Pentapeptide repeat-containing protein from Bdellovibrio: a minibinder, substitution by substitution

The target is a pentapeptide repeat-containing protein from Bdellovibrio, and the binder is a minibinder of 93 residues.

Target sequence: MKAIGIFGATFVALLFYSQITLANLLSPSVFSGQKHNEMIYDEKPLAFSQIINASFIHSSFILNHWQQISVKNSSWVKSKLIGTKIISTSIEDVQFTDSDLSGIKCFHCEIKNTKFENVRLDGSRFFHSNFENIEFVNVHFSRADFISSTFKNCTIDNASAKFLPADFIKKNKISIRPTP

Starting binder, the first parent sequence: DDLTIKEIDDLLKENFKEAKVDEYEGELIYLLNKVSKTKKNAELFVERAFDYLKDKNKDEEWLEALAKAVIKGTKNPEVAIEILKKLIEKASS

Co-folded model of the target and the binder:
């Protein structure tokens, strides 16, 4: 059982690794400086690359794998990132608006100067992730978990705050603001 | 430079405290990338992670996660392949 399973898993992993390596050689700065409408980029790996100055509208990034990428000065509007796995990734100066980020899993992420507005984060889990200067406006957090994560200079509106335990908001010194 | 067994075991314990098996790959990729500056550290990490996860789990789902993490977390493909070969040998014994 063990040996048979490991051979199958090894083959799949090596094919996947080859795909990531090839993608990085062809397009290390994916989507930079562009406005993208109705883009479908589902179940794709992105590693050791960047999303910079990019705008996505009505776009789909479902069940992606983001590993050690830099996302900066970018936005997702009316977009879906459902179930996307994000590992050791920096997210800075980003806006998510009218978007569905349900079920994302973020491992050791640095998230800074970022706004979530009219966003679903249901079932999302953040591990060892740091949030600085984050604004949550009309966000749904049903069954969301923040495990060993930190918050600095973060704000949350009343509509969003109702999904989180009051002790959590106080412990992390998250400022509550009226819903706009 | 060189990591000790204790340092690696402490990293494993801290990062797997609340992780579910379908979250192991993400944690392992992070940890392996953090330690894989040298081939020696990466090899020692994978050996310790194998023993740790085997003791923690009844099923072998963790093994697939570790194998995937070896490939994705070492960055250098030649080193990843060497470590994966050692992992396969250890799993087969």
């Amino acid at each position: 059982m063990k040996a048979i399973g490991i051979f199958g898993a090894t083959f799949v992993a090596l094919l996947f690794y080859s795909q990531i390596t090839l993608a990085n050689l062809l397009s290390p700065s994916v989507f930079s400086g562009q406005k993208h409408n109705e883009m479908i980029y589902d179940e794709k790996p992105l590693a050791f690359s960047q999303i910079i100055n990019a705008s996505f509208i009505h776009s789909s990034f479902i069940l992606n794998h983001w590993q050690q990428i830099s996302v900066k000065n970018s936005s997702w509007v009316k977009s879906k990132l459902i179930g996307t796995k994000i590992i050791s990734t920096s997210i800075e100066d980003v806006q998510f608006t009218d978007s569905d980020l349900s079920g994302i899993k973020c491992f050791h992420c640095e998230i800074k100067n970022t706004k979530f507005e009219n966003v679903r984060l249901d079932g999302s889990r953040f591990f060892h992730s740091n949030f600085e200067n984050i604004e949550f406006v009309n966000v749904h957090f049903s069954r969301a978990d923040f495990i060993s994560s930190t918050f600095k200079n973060c704000t949350i509106d009343n509509a969003s705050a109702k999904f989180l335990p009051a002790d959590f908001i106080k412990k992390n010194k998250i400022s509550i603001r009226p819903t706009p | 430079d060189d990591l000790t067994i204790k340092e690696i075991d402490d990293l494993l314990k801290e990062n797997f405290k609340e992780a579910k098996v379908d979250e192991y790959e993400g944690e392992l990729i992070y940890l392996l990338n953090k330690v894989s500056k040298t081939k020696k550290n990466a090899e020692l990490f994978v050996e310790r992670a194998f023993d740790y996860l085997k003791d923690k789990n009844k099923d072998e789902e963790w093994l697939e996660a570790l194998a995937k993490a070896v490939i994705k977390g070492t960055k250098n493909p030649e080193v990843a392949i060497e470590i994966l070969k050692k992992l396969i040998e250890k799993a087969s014994s």

No laboratory binding data enter this text; the structures and the effects of every substitution are computed, so all of them are predictions.

The first variant carries A91Q, in helix 5 of the binder. In terms of binding, A91Q is predicted to be a large step backward from the parent sequence, which stays unchanged. In the parent, Ala91 makes no lasting contact with the target, although the target's Lys2 and Ile6 lie nearby. With Gln91 the model does not settle on a binding arrangement it can trust, so there are no new contacts to read. A likely reason is size: glutamine is much bulkier than alanine, and there may be little room for it here.

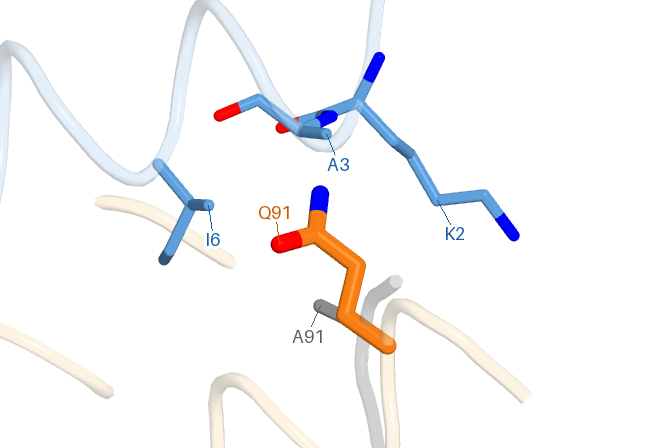
A91Q with the target's Lys2, Ala3 and Ile6, the variant laid onto the earlier design's pose; the old side chain is gray, the new one orange and the target's residues blue. In every panel, a dashed line is a polar contact in that particular model; a bond that most other predictions lack is treated as absent in the text.

The next variant carries E27H, in helix 2. Within the binder, the E27H change is predicted to increase its affinity for the target, by a clear margin, and it is carried forward into the parent sequence. Glu27 sits against the target's Phe107 and hydrogen-bonds to His108. His27 gives up that hydrogen bond, keeps Phe107 and adds contact with Phe127. Elsewhere, the binder's Lys68 now rests on the target's Ala9. The gain plausibly comes from placing an aromatic ring, rather than a negative charge, beside two phenylalanines.

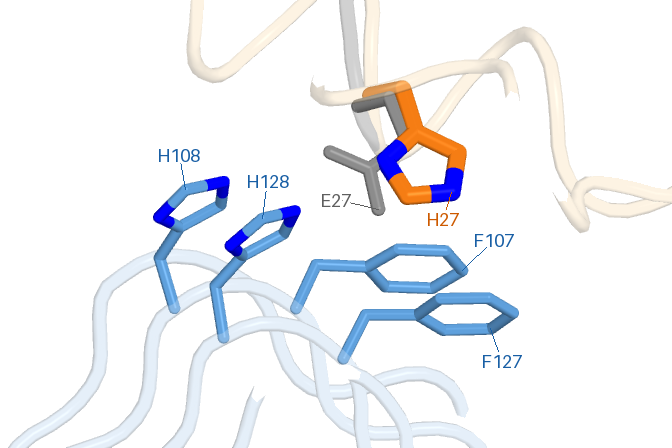
E27H with the target's Phe107, His108, Phe127 and His128.

I29Y also falls in helix 2. If the binder undergoes I29Y, its complex with the target is predicted to form far less readily, and the parent sequence stands. Ile29 nestles against the target's Gln67 and Ile87. With Tyr29, the prediction yields no reliable placement of the binder. Tyrosine is larger than isoleucine and carries a polar hydroxyl, so it may not fit a spot that a compact hydrophobic side chain fills.

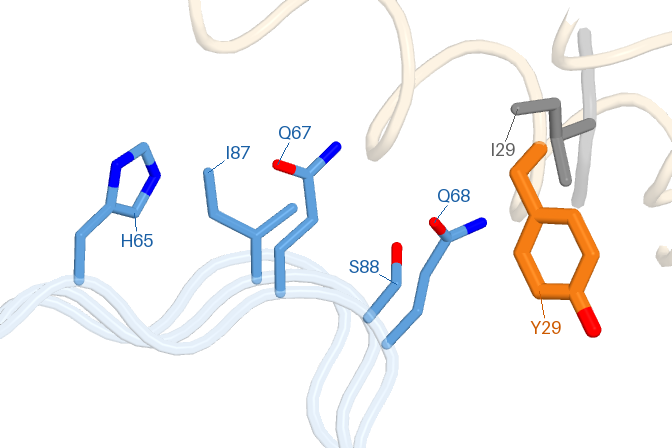
I29Y with the target's His65, Gln67, Gln68, Ile87 and Ser88.

E64V replaces a charged residue in helix 4 with a hydrophobic one. After E64V, the binder is predicted to bind about as before, and the parent sequence is kept. Glu64 lies against the target's Ala9, a contact that Val64 does not hold. The binder's Lys68 also leaves Ala9 and Leu84 leaves Thr10, while Lys72 picks up His65. Since alanine offers a charged side chain no partner, losing Glu64 there probably costs little.

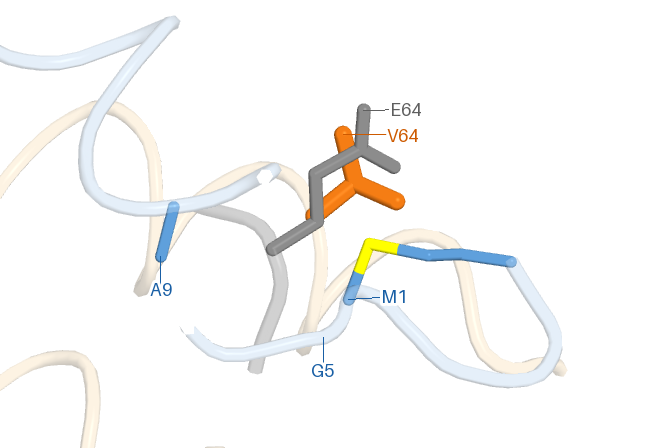
E64V with the target's Met1, Gly5 and Ala9.

A91K returns to position 91 in helix 5. Curator note — with A91K in place, the binder is predicted to bind the target far worse, and the parent sequence does not change. Ala91 only grazes the target's Lys2 and Ile6, and with Lys91 the model again finds no dependable pose. Lysine, like glutamine, is long and polar where alanine is small, which fits the idea of a tight site. Its positive charge near the target's Lys2 could add to the problem.

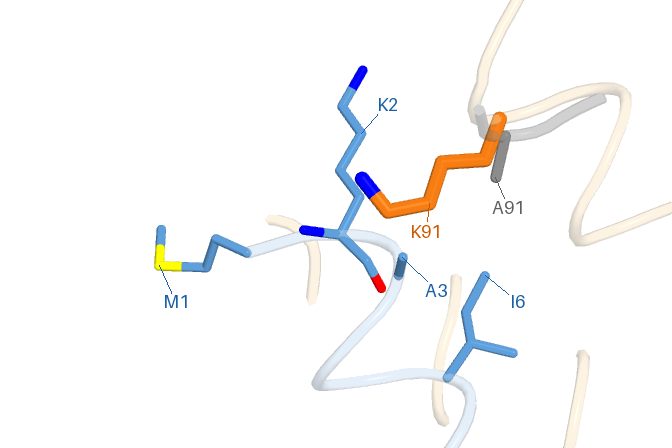
A91K with the target's Met1, Lys2, Ala3 and Ile6, the variant laid onto the earlier design's pose.

K17R/I88P pairs a substitution in helix 1 with one in helix 5. In terms of binding, K17R/I88P is predicted to be a step backward from the parent sequence, which remains in place. Lys17 hydrogen-bonds to the target's Ser148, and Arg17 holds no lasting contact. Ile88 touches Ile6 and Phe7, whereas Pro88 keeps only Ile6. Proline is poorly suited to the interior of a helix, which may contribute, but the two changes were made together and their effects cannot be separated.

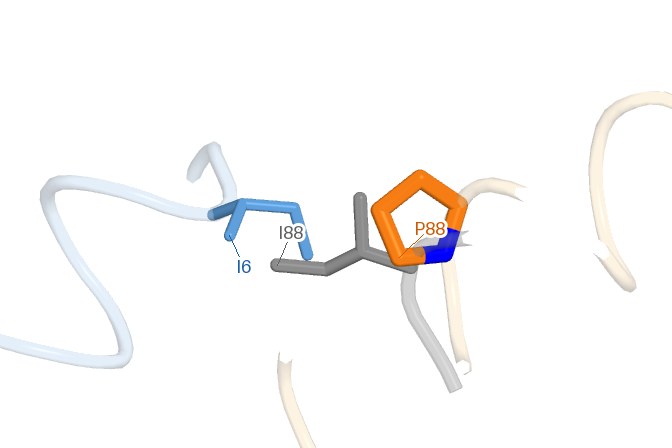
I88P with the target's Ile6, the old binder laid onto the new pose.

Y30F/I71L combines helix 2 and helix 4. Within the binder, the Y30F/I71L change is predicted to decrease its affinity for the target by a large amount, so the parent sequence holds. Phe30 stays against the target's His108, just as Tyr30 does. At position 71 more changes: Ile71 touches Ala13, Leu14 and Tyr17, while Leu71 meets only Phe16. The lost contacts at position 71 may matter, yet the loss of the tyrosine hydroxyl cannot be ruled out as a cause.

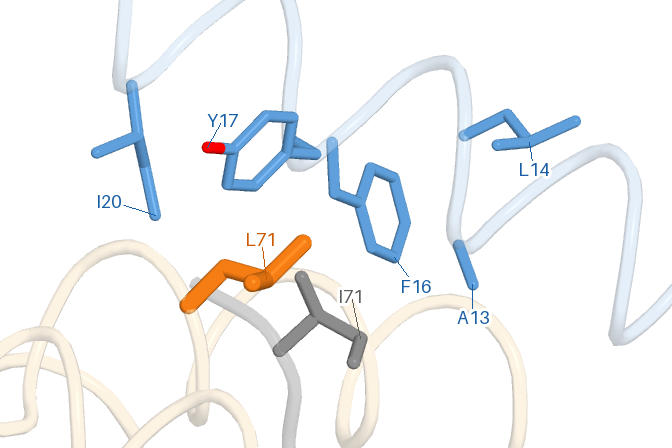
I71L with the target's Ala13, Leu14, Phe16, Tyr17 and Ile20.

P77S lies in helix 5. If the binder undergoes P77S, its complex with the target is predicted to form far less readily, and the parent sequence is retained. Pro77 rests on the target's Tyr17. Ser77 holds nothing steadily, the binder shifts on the target, and Ile71 loses its contact with Ala13. Serine is small and polar, so it probably offers Tyr17 much less hydrophobic surface than proline does.

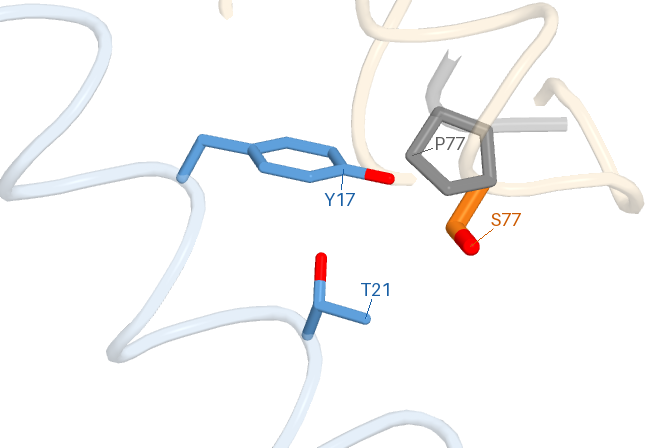
P77S with the target's Tyr17 and Thr21.

E60V changes a loop residue. After E60V, the binder is predicted to bind about as tightly as before, and the parent sequence is unchanged. Glu60 lies against the target's Lys2, its opposite in charge, and Val60 has no lasting contact. The binder also shifts, and Ile71 parts from Ala13. The contacts alone would suggest a loss, so they do not explain this even result.

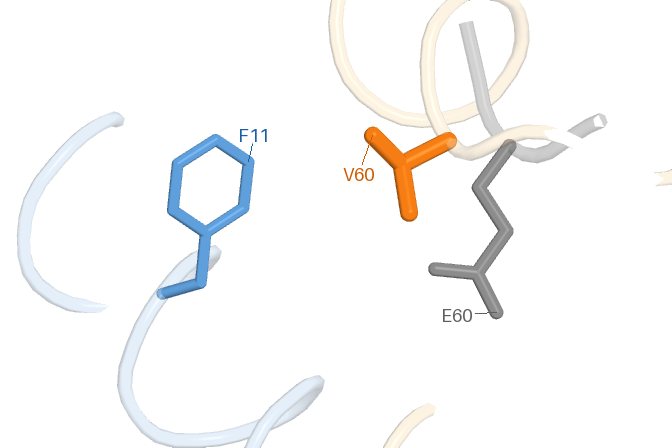
E60V with the target's Phe11, the old binder laid onto the new pose.

N15Q/E60Q joins a substitution in helix 1 to one at the same loop position. Curator note — with N15Q/E60Q in place, the binder is predicted to bind the target worse, and the parent sequence stays. Asn15 hydrogen-bonds to the target's His108; Gln15, one carbon longer, turns to His128 instead, both bonding to it and lying against it. Gln60 no longer touches Lys2. The longer side chain at position 15 may be less well matched to His108, but the paired design leaves the cause open.

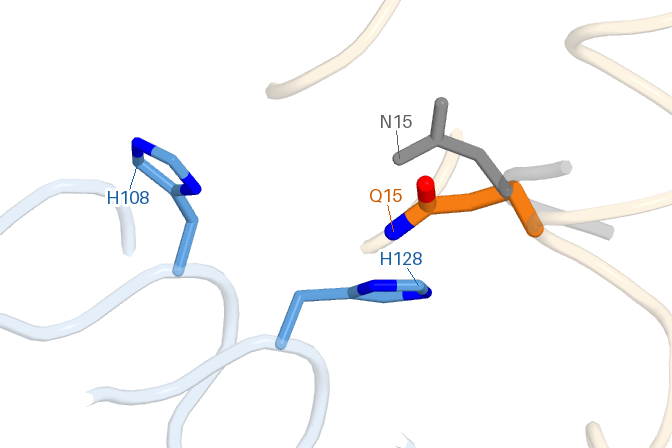
N15Q with the target's His108 and His128.

P77R puts a large, charged side chain at position 77 in helix 5. In terms of binding, P77R is predicted to be a step backward from the parent sequence, which is kept. Pro77's contact with the target's Tyr17 disappears. Arg77 instead touches Ile40, forms a salt bridge with Asp42 and hydrogen-bonds to Ser60, all in a different overall pose. These new polar contacts apparently do not repay what is lost when the binder leaves its original arrangement.

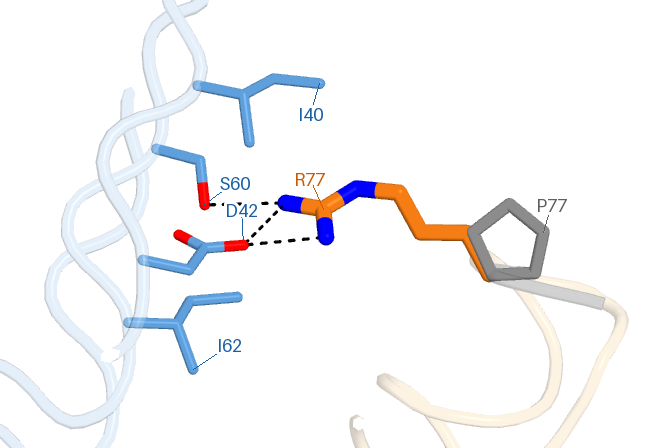
P77R with the target's Ile40, Asp42, Ser60 and Ile62, the old binder laid onto the new pose.

K72N/P77K changes helix 4 and helix 5 together. Within the binder, the K72N/P77K change is predicted to decrease its affinity for the target greatly, leaving the parent sequence as it was. Lys72 lies along the target's Phe16, and its backbone hydrogen-bonds to Gln67. Asn72 keeps the backbone bond but not the contact with Phe16. Lys77 gives up Tyr17 and only brushes Gln19 and Ala23. Both positions lose contact with an aromatic residue, which may explain the drop, though neither can be singled out.

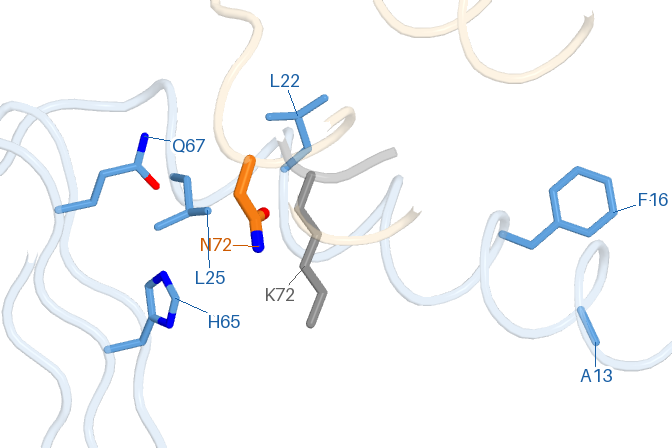
K72N with the target's Ala13, Phe16, Leu22, Leu25, His65 and Gln67.

H27W/K75W introduces two tryptophans, one in helix 2 and one in a loop. If the binder undergoes H27W/K75W, its complex with the target is predicted to form far less readily, and the parent sequence persists. His27 touches the target's Phe107 and Phe127, and the backbone of Lys75 hydrogen-bonds to Tyr17. With both tryptophans present, no trustworthy pose emerges. Tryptophan is aromatic like histidine but considerably bulkier, so crowding is a reasonable suspicion at either site.

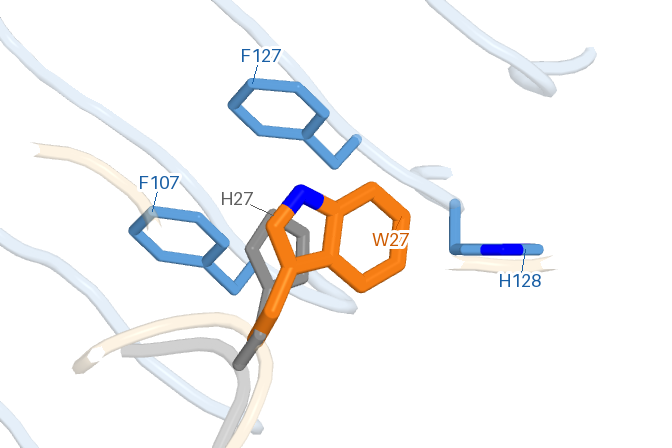
H27W with the target's Phe107, Phe127 and His128.

H27N tests position 27 alone. After H27N, the binder is predicted to bind much more loosely, and the parent sequence is not replaced. Asn27 still reaches the target's Phe107 but loses Phe127, and the binder shifts. Asparagine is polar and has no aromatic ring, so it is probably a poorer neighbor for the two phenylalanines than histidine.

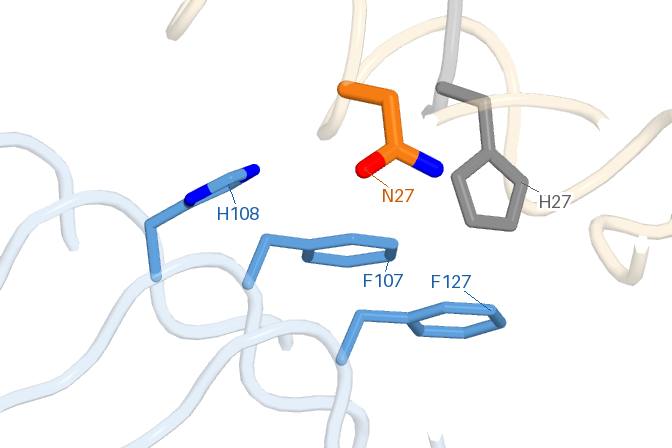
H27N with the target's Phe107, His108 and Phe127.

I71A/K75R trims a side chain in helix 4 and changes a nearby loop residue. Curator note — with I71A/K75R in place, the binder is predicted to bind the target better, and both substitutions join the parent sequence. Ala71 keeps Ala13 but gives up Leu14 and Tyr17. Arg75 loses the backbone hydrogen bond to Tyr17 and makes only slight contact with Gln68. On contacts alone this looks like a loss, so the gain is not explained by them; a smaller side chain may simply sit more comfortably beside Ala13.

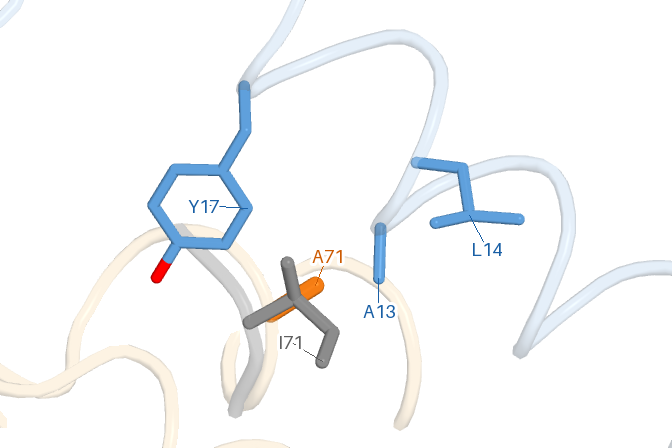
I71A with the target's Ala13, Leu14 and Tyr17.

K20R/I88Q alters a loop residue and a helix 5 residue. In terms of binding, K20R/I88Q is predicted to be an improvement over the parent sequence, and both substitutions are carried forward. Lys20 lies against the target's Arg125 despite their like charges. Arg20 stays there, also near Lys105, but gains a salt bridge with Asp145. Ile88 only skims Ile6, while Gln88 rests on both Ile6 and Phe7. The new salt bridge is a plausible source of the gain, though the share of each substitution is unknown.

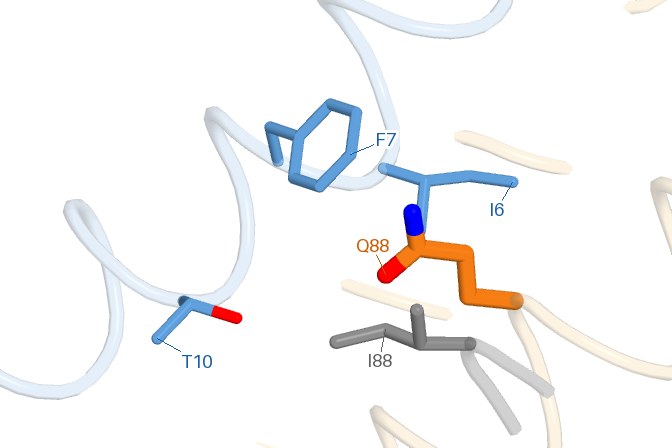
I88Q with the target's Ile6, Phe7 and Thr10.

The best design overall is therefore the starting binder with K20R, E27H, I71A, K75R and I88Q, and it is predicted to bind far better than the start.

Final binder sequence: DDLTIKEIDDLLKENFKEARVDEYEGHLIYLLNKVSKTKKNAELFVERAFDYLKDKNKDEEWLEALAKAVAKGTRNPEVAIEILKKLQEKASS

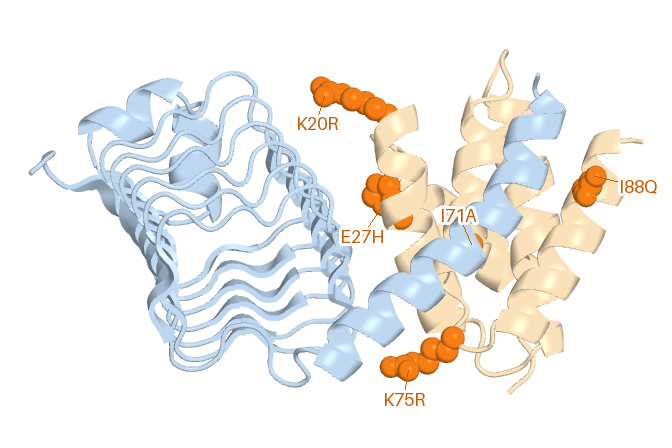
The whole final complex, with the target pale blue, the binder pale orange and the side chains that differ from the start shown as orange spheres.

What this target wants, as far as the predictions go, is a binder that fits two kinds of surface. Around the target's Phe107 and Phe127, they favor a mid-sized aromatic side chain at position 27: histidine does better than glutamate or asparagine, while tryptophan fails in a variant that also changes position 75. Beside it, they favor keeping isoleucine at position 29, against Gln67 and Ile87, over the larger tyrosine.

Along the target's first helix, the predictions favor proline at position 77, next to Tyr17; serine, arginine and lysine all lose that contact and all do worse, the lysine alongside K72N. They favor a small residue at position 91, where both long polar replacements fail badly. Alanine at position 71 and glutamine at position 88 belong to improved variants, whereas leucine and proline there belong to weakened ones, but each was tried with a partner, so these preferences are tentative.

Charge matters as well. The target's Lys105, Arg125 and Lys85 face Asp22, Glu23 and Glu25 of the binder, acidic residues worth keeping on chemical grounds although none was varied. Arginine at position 20 may help by reaching Asp145. Positions 60 and 64 look more tolerant, since valine at either leaves predicted binding about the same. What the predictions advise against is bulk in tight places, polar groups in place of proline at Tyr17, and counting contacts as if each were a gain.